Redesigning an antibody Fv against arsenate reductase from Actinomycetes

Target, arsenate reductase (possibly one domain of it): MSERPSVLFVCVHNAGRSQMAAAFLAHLSGGRVDVRSAGSEPADQVNPAAVAAMAELGIDITAEKPKVLTDQAVIASDVVITMGCGDTCPFYPGKRYEDWVLDDPAGRGVDAVRPIRDEIRRRVESLVAELLPATAG
Starting antibody, HC variable domain followed by LC variable domain: VH: QVQLKESGPGLVAPSQSLSITCTVSGFSLTKSNVHWVRQPPGKGLEWLGIINNNGQKFYDSALMSRLSISKDNSKSQVFLKMNSLQSTDTAMYYCASGVGPGIDYMEYWGQGTLVTVSA VL: DVLMTQTPLSLPVSLGDQASISCRSSQISKEPDVNYLVEWYLQKPGQSPKLLIYKNSNRYSGVPDRFSGSGSGTDFTLKISGVEAEDLGVYYCFQASEDTATFGGGTQLEIK

Backbone model:
């Protein structure tokens, strides 16, 4: 049985930042990381501007659905990364927690989302290098 | 090389305070969690508490009124303080950590430091 | 408060025997469908504890395949097939929950 790192990305709506981060990590890790995302107040759908911005890079997130953050998702994850959801994420002993300060893409068009997407990609590339040091490519 | 090393006072009088320092090397405290565990002579392991990478702390419920855990990330040091010592606090004290992203189990342990509380 | 009840307290074996150690959690989860996982540690005489099993059943790197963990919910088992002299010592189960963590009382594995 192989051991896989597991990461949970959390934002308020699970429609922009956490969806883009989860898609980047799944793509850049080649499926070698268990990836989850959730929102403290999930939206009805993924942000269309985020969908368009990711499609420019050949990454399809159209099938993704925003989902509520649960304690089970946190417990199942080794690393929990919050992206502007404040203190709504529960803390458990022995988890690694990071907070990524990122601009909010909500209500913004593709041109405004691209710099946010690109910053997320850069941070996820660094995370892959930490999680999978022999395969960061 | 990953290492943890505990440094404590050895002998302490009852009702005094215990301070133990865990010095770590080979990894960053900003990316790992550190547990404190003790073992009274001839007895089992007792979990005392944990400080997560982000500074969140959790303590054993029976001891939490007497325990304090803190750290200095820049010095690679984690600190345990316990007040109001009694002879039953005599134990080997360990710090332990998982090293690397996604490692939350106690992969590496220090050698321990014996603290004796003697009237 | 979580209690980890570990049985037996002492387990005398002959080399080559199978050994089985049980751990039961008294855990009460405040969330439905939340399951907490168990780790197993071995402490040899005069040494610090060493990790054997994490997340109920995953062997840590370098741990021989004669060690296997199993269980779910509140009942967990460590099995050792073909006990060797290097396996002697005290075994502990460990579980972290919502805001605390607890070791079991320990099982002394010793030669008959």
């Amino acid at each position: 049985m192989s051991e896989r790192p597991s990461v949970l990305f959390v934002c308020v709506h699970n429609a922009g930042r956490s969806q883009m981060a989860a898609a980047f990590l799944a793509h850049l890790s080649g499926g070698r990381v268990d990836v989850r995302s959730a929102g403290s107040e999930p939206a009805d759908q993924v942000n269309p501007a985020a969908v368009a911005a990711m499609a420019e890079l050949g990454i399809d997130i159209t099938a993704e659905k925003p989902k509520v953050l649960t304690d089970q998702a946190v417990i199942a994850s080794d690393v929990v990364i919050t992206m502007g959801c404040g203190d709504t994420c529960p803390f458990y002993p022995g988890k690694r927690y990071e907070d990524w300060v990122l601009d909010d893409p909500a209500g913004r068009g593709v041109d405004a989302v691209r710099p946010i997407r690109d910053e997320i990609r850069r941070r996820v590339e660094s995370l892959v290098a930490e999680l999978l040091p022999a395969t960061a490519g | 090389q990953v290492q943890l090393k505990e440094s404590g006072p050895g002998l302490v009088a009852p009702s005094q305070s215990l301070s133990i320092t865990c010095t770590v090397s080979g990894f960053s405290l900003t990316k790992s969690n550190v547990h404190w565990v003790r073992q009274p002579p001839g007895k089992g392991l007792e979990w005392l508490g944990i400080i997560n990478n982000n500074g969140q702390k959790f303590y054993d419920s029976a001891l939490m009124s007497r325990l304090s855990i803190s750290k200095d990330n820049s010095k690679s040091q984690v600190f345990l303080k316990m007040n109001s010592l009694q002879s039953t606090d005599t134990a080997m004290y360990y710090c332990a950590s998982g090293v690397g992203p996604g490692i939350d189990y106690m992969e590496y342990w220090g050698q321990g430091t014996l603290v004796t509380v003697s009237a | 408060d979580v209690l980890m009840t570990q049985t037996p307290l002492s387990l005398p074996v002959s080399l080559g025997d199978q050994a089985s150690i049980s751990c039961r959690s008294s855990q009460i989860s405040k969330e439905p469908d939340v399951n907490y996982l168990v780790e197993w540690y071995l402490q040899k005489p005069g040494q610090s504890p060493k990790l054997l099993i994490y997340k109920n059943s995953n062997r840590y790197s370098g741990v021989p395949d004669r060690f296997s963990g199993s269980g779910s919910g509140t009942d967990f088992t460590l099995k050792i097939s073909g006990v060797e002299a290097e396996d002697l010592g005290v075994y502990y189960c460990f579980q972290a929950s919502e805001d605390t963590a607890t070791f079991g009382g320990g099982t002394q594995l010793e030669i008959k």

Residues are numbered sequentially along each chain. Everything said here about structure or binding was computed, and none of it was measured.

The site centers on the target's loop P90 to K95, which runs into a strand, R96 to D99. Around it lie a helix carrying D71, Q72 and I75, the acidic D78, and a second helix with E130 and L131. In the starting model the HC covered the loop and strand. N33 and N52 made side-chain hydrogen bonds to the loop's backbone, I50 and F58 packed against it, D104 formed a salt bridge with target K95, and P101 sat against R96, E130 and L131. The LC reached the first helix through V34 and Y36, D78 through K55, and Y92 through E98. Each round below was compared with the parent, the best design up to that point.

1. HC I50R + HC N52H + LC N35I: predicted effect, unfavorable for binding, so the parent stayed. I50 had packed on target P93, N52 had hydrogen-bonded to the backbone of Y92 and G94, and LC N35 had only grazed I75. The model reached no dependable arrangement for the variant. One plausible factor is the charge that arginine brings to a greasy contact with proline, though the three mutations cannot be separated.

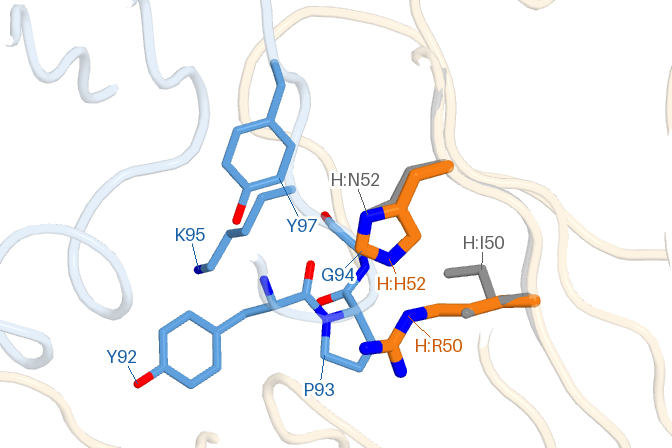
HC I50R and N52H, laid onto the earlier design's pose, with the old side chains in gray, the new ones in orange and target residues Y92, P93, G94, K95 and Y97 in blue. These views use one predicted model apiece and draw its polar contacts as dashes; only those that persist from model to model count as bonds in the text.

2. The affinity of HC I50Y + LC Y54F + LC E98H was predicted to sink below the parent's, and the parent was kept. I50 lay on target P93 and LC E98 against Y92, while LC Y54, a framework residue, had no steady contact. None of the new contacts could be placed reliably. Tyrosine is much bulkier than isoleucine and may have crowded the spot at P93, but the E98 change could equally be responsible.

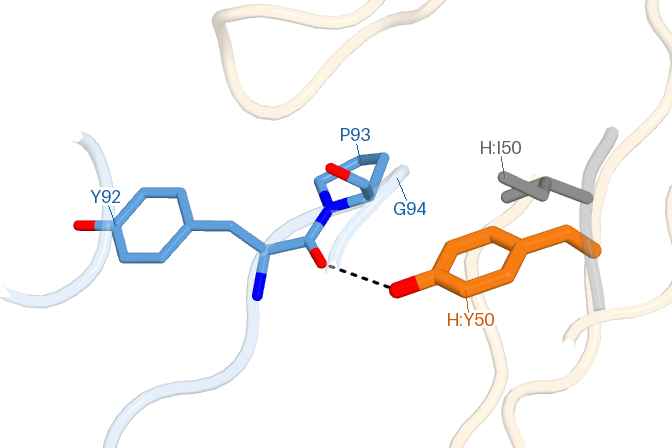
HC I50Y beside target residues Y92, P93 and G94.

3. Round three examined HC N52D + LC Y36F, and predicted binding was diminished by it. The parent carried on. N52's side chain had hydrogen-bonded to the backbone of target Y92 and G94, and LC Y36 had packed on I75. The variant's interface was too uncertain to read. Aspartate lacks the amide's N–H groups and adds a negative charge, which may suit this stretch of backbone less well. Y36F removes only a hydroxyl, yet its share is unknown.

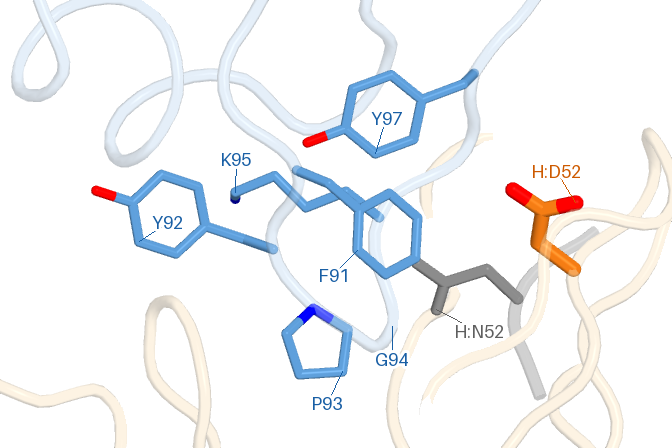
HC N52D with target residues F91, Y92, P93, G94, K95 and Y97.

4. With HC D104I + LC Y54P, interaction with the target was predicted to be disfavored, leaving the parent in place. D104 had paired with target K95 and packed on G94, although it also sat near the like-charged D78. LC Y54 had touched nothing steadily. No trustworthy pose emerged. Isoleucine cannot form a salt bridge, so losing the partner for K95 is a likely contributor, with the proline in the LC framework a second suspect.

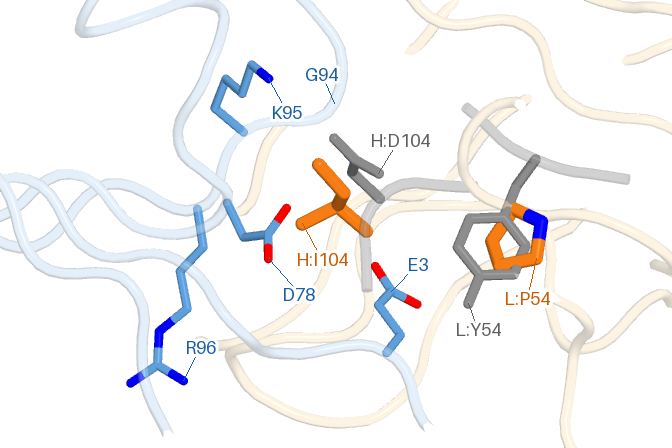
HC D104I and LC Y54P with target residues E3, D78, G94, K95 and R96.

5. HC N33E + HC N52D, compared with the parent, was predicted to give looser binding and was not carried forward. Both asparagines had used their side chains to hydrogen-bond to the target's loop backbone, N33 at G94 and K95, N52 at Y92 and G94. The modelled replacements had no well-defined contacts. Two neutral amides became two negative charges, and that loss of amide chemistry may have cost binding.

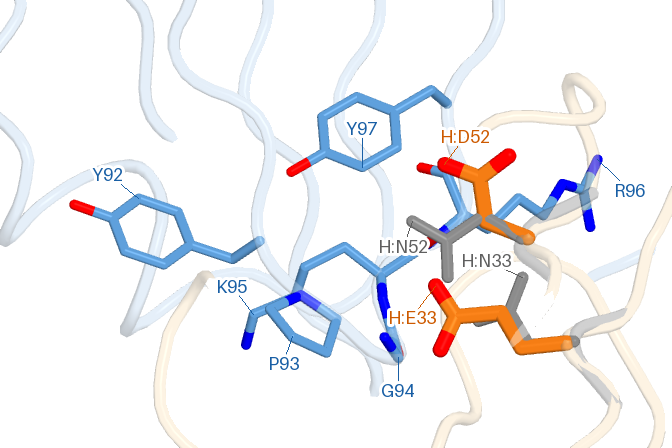
HC N52D and N33E, laid onto the earlier design's pose, with target residues Y92, P93, G94, K95, R96 and Y97.

6. The predicted affinity class for HC P101W + LC Y36D + LC Y54N was compromised, and the parent held. P101 had packed on target R96, E130 and L131, and LC Y36 on I75; Y54 again had no steady partner. The variant's contacts could not be resolved. Tryptophan is far larger than proline, and aspartate puts a charge where an aromatic ring had met isoleucine. Either could have hurt.

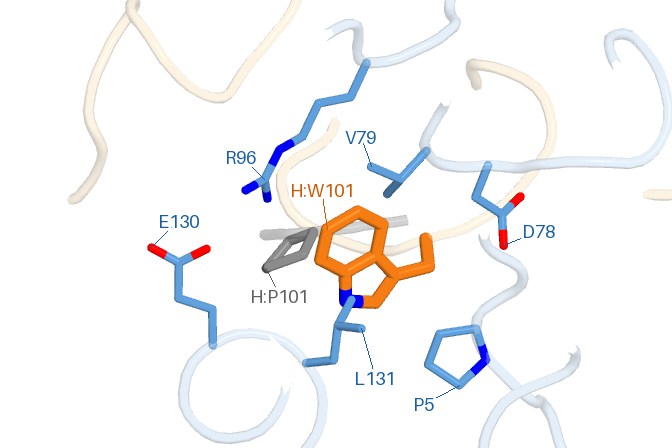
HC P101W, laid onto the earlier design's pose, with target residues P5, D78, V79, R96, E130 and L131.

7. HC N52Y + HC I103P + LC T100N: predicted effect, unfavorable for binding, with no change of parent. N52 had held the backbone of target Y92 and G94, I103 had no steady contact, and LC T100 only brushed P93. The prediction was too vague to show what replaced them. Tyrosine lacks asparagine's compact amide, which may matter here, but a proline introduced into CDR-H3 could also have disturbed the loop.

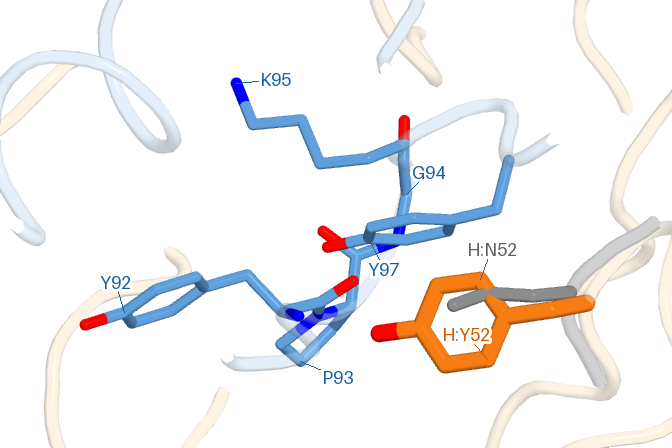
HC N52Y, laid onto the earlier design's pose, with target residues Y92, P93, G94, K95 and Y97.

8. The LC E98N + LC T100W variant was expected to bind less tightly than the parent, which therefore remained. E98 had packed on target Y92, and T100 had been at the edge of P93. Neither new side chain could be located with confidence. Tryptophan is a large addition where threonine had fitted with little contact, so crowding is possible, but the contacts do not settle it.

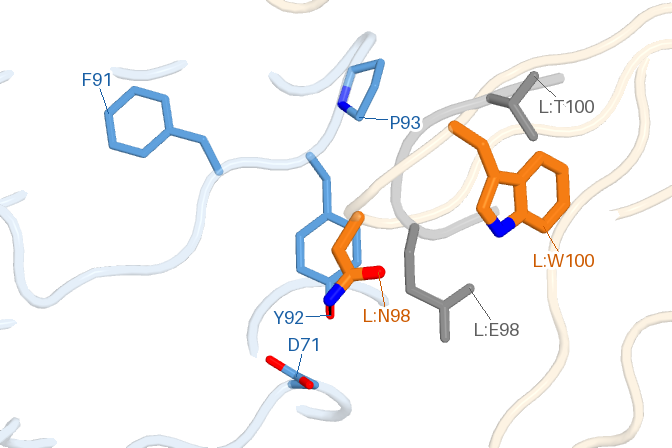
LC E98N and T100W with target residues D71, F91, Y92 and P93.

9. Round nine examined HC N33Q + HC P101L, and predicted binding was again diminished. The parent stood. N33 had hydrogen-bonded to the backbone of target G94 and K95, while P101 had packed on R96, E130 and L131. No firm interface came out of the model. Glutamine keeps the amide but is one carbon longer, which may misplace it. Whether leucine at 101 did harm cannot be told from this pair.

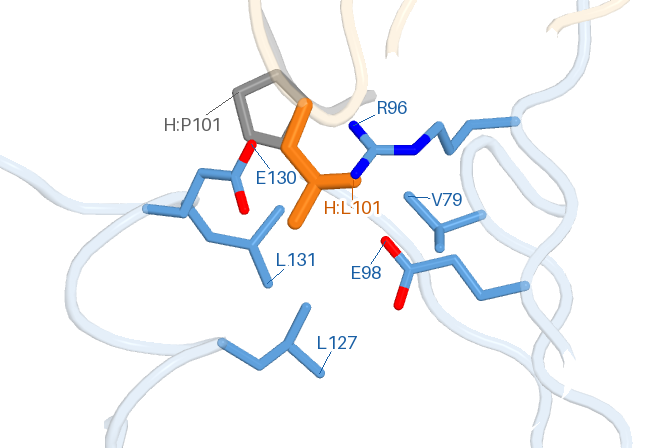
HC P101L with target residues V79, R96, E98, L127, E130 and L131.

10. With HC F58L + LC D99L, interaction with the target was predicted to be disfavored, and the parent was retained. F58 had packed across target F91, Y92 and P93, and LC D99 had barely met P93. The replacement contacts stayed undefined. Leucine is greasy but has no aromatic ring, so it probably matches this aromatic stretch less well. The D99L change was not tested separately.

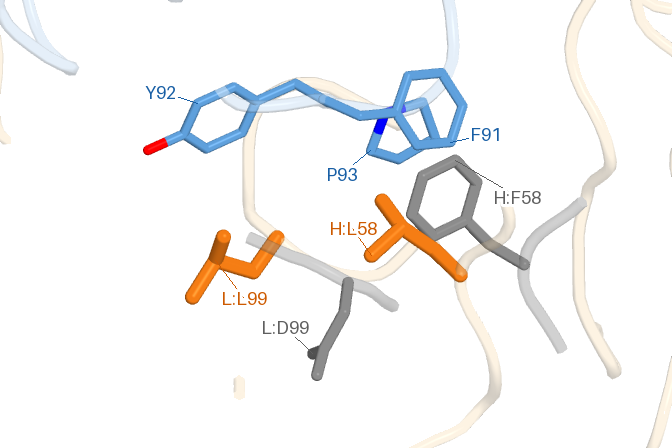
HC F58L and LC D99L with target residues F91, Y92 and P93.

11. HC N52F + HC N54F + LC Y54W was predicted to produce looser binding than the parent, which stayed as it was. N52 had bonded to the backbone of target Y92 and G94, N54 had packed on Y97, and LC Y54 had no steady contact. The model gave no clear picture of the variant. Phenylalanine cannot hydrogen-bond through its side chain, a probable handicap at position 52.

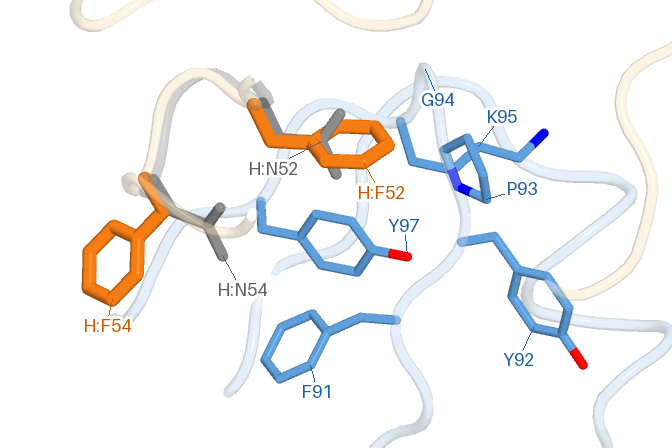
HC N52F and N54F, laid onto the earlier design's pose, with target residues F91, Y92, P93, G94, K95 and Y97.

12. The predicted affinity class for HC P101I + LC D99G was improved, and this pair became the new parent. I101 packed on the same target residues as P101 had: R96, E130 and L131. G99 formed a backbone-to-backbone hydrogen bond with F91, where D99 had scarcely touched P93. HC K31 no longer lay near the like-charged R96, while N52 lost its bond to Y92. Isoleucine probably suits position 101 because it preserves the greasy contact, but credit is shared with the glycine.

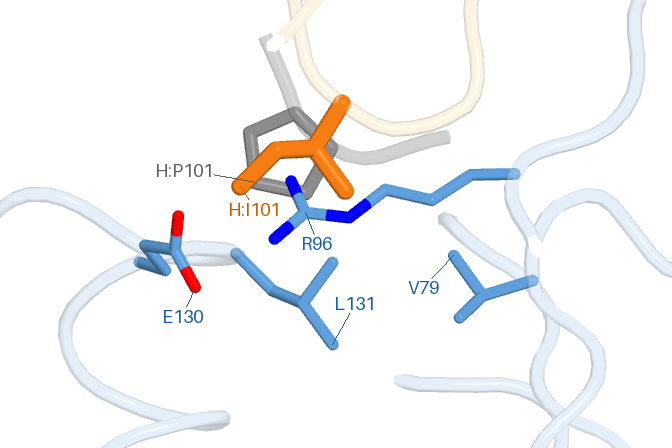
HC P101I with target residues V79, R96, E130 and L131.

13. HC I50T + HC D104E: predicted effect, favorable for binding, and both mutations were carried forward. T50 still packed on target P93. E104 kept the salt bridge with K95 and now packed on it as well as on G94, despite the nearby like charge of D78. N52 bonded to the backbone of Y92, G94 and K95. Glutamate retains the negative charge with a longer reach, a likely advantage opposite lysine, though the threonine may have helped too.

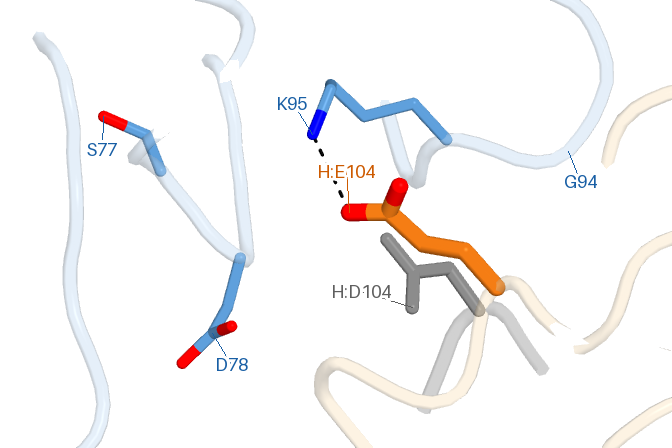
HC D104E with target residues S77, D78, G94 and K95.

14. The affinity of HC T50L + LC Y36W + LC S97N was predicted to fall far below the parent's, so none of it was kept. L50 still packed on target P93, and W36 touched D71 and Y92 as well as I75. N97 made the same slight contacts as S97. N33 gained a bond to the backbone of K95, but N52 lost all three of its own. Tryptophan's extra bulk may have strained the fit, yet the contacts do not fully explain so large a drop.

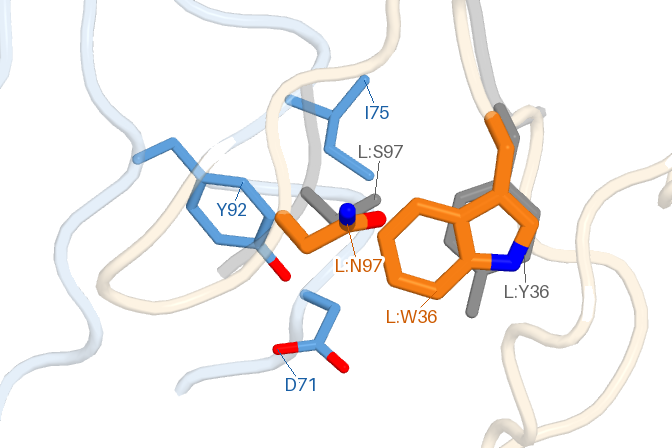
LC Y36W and S97N with target residues D71, I75 and Y92.

15. Round fifteen examined HC Y105F + HC M106F + LC N35T, and predicted binding was enhanced, making this the new parent. F105 packed on target P93 and G94, where Y105 had no steady contact; F106, like M106, had none. T35 kept the backbone hydrogen bond to Q72 that N35 had made. N33 bonded to the backbone of K95 and I101 reached P5, while N52 again lost its three bonds. The new greasy contact of F105 is the likeliest reason, though the three mutations were not separated.

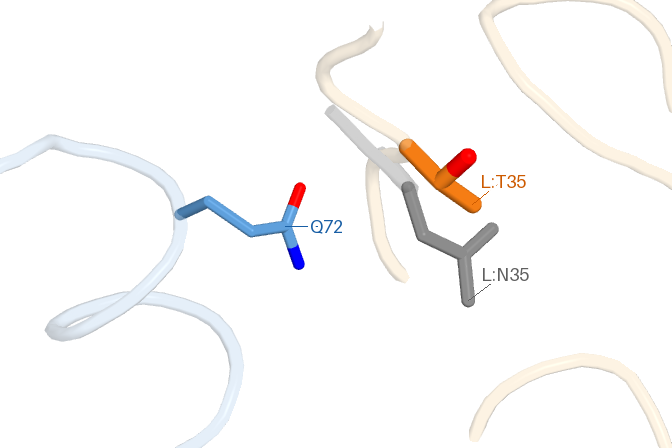
LC N35T with target residue Q72.

The best design is therefore the one from round 15. It carries HC I50T, P101I, D104E, Y105F and M106F with LC N35T and D99G, and its predicted binding is far stronger than the starting antibody's.

Final antibody, HC then LC: VH: QVQLKESGPGLVAPSQSLSITCTVSGFSLTKSNVHWVRQPPGKGLEWLGTINNNGQKFYDSALMSRLSISKDNSKSQVFLKMNSLQSTDTAMYYCASGVGIGIEFFEYWGQGTLVTVSA VL: DVLMTQTPLSLPVSLGDQASISCRSSQISKEPDVTYLVEWYLQKPGQSPKLLIYKNSNRYSGVPDRFSGSGSGTDFTLKISGVEAEDLGVYYCFQASEGTATFGGGTQLEIK

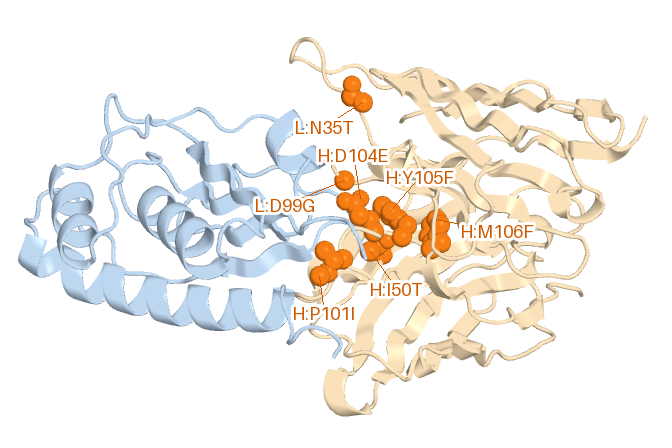
The whole final complex, with the target in pale blue, the binder in pale orange and the side chains that differ from the start as orange spheres.

What this target wants, as far as the predictions go, is an HC that follows the P90 to K95 loop closely. They favor a negative side chain at HC 104 to pair with K95: glutamate was accepted, and the one uncharged replacement, isoleucine, came in a losing pair. At HC 33 they favor asparagine, whose side chain bonds to the backbone of G94 and K95. Asparagine at HC 52 also survived every challenge, from H, D, Y and F, but its bonds came and went between models, and the final design does without them.

Against the greasy parts of the loop, the predictions favor phenylalanine at HC 58, over F91, Y92 and P93, and at HC 105, on P93 and G94. HC 50 faces P93 and accepted threonine, while arginine, tyrosine and leucine all arrived in losing combinations. At HC 101 isoleucine was accepted, and tryptophan and leucine were not, again in company with other changes.

On the LC, tyrosine at 36 against I75 outlasted F, D and W, and glutamate at 98 beside Y92 outlasted H and N. Glycine at 99 offers a backbone bond to F91, and K55 supplies positive charge to E3 and D78. The predictions advise against extra bulk or misplaced charge at these close contacts, and against disturbing LC Y54, where all four replacements sat in losing variants for reasons its contacts do not show. Since every round changed at least two residues, these are preferences to test one at a time.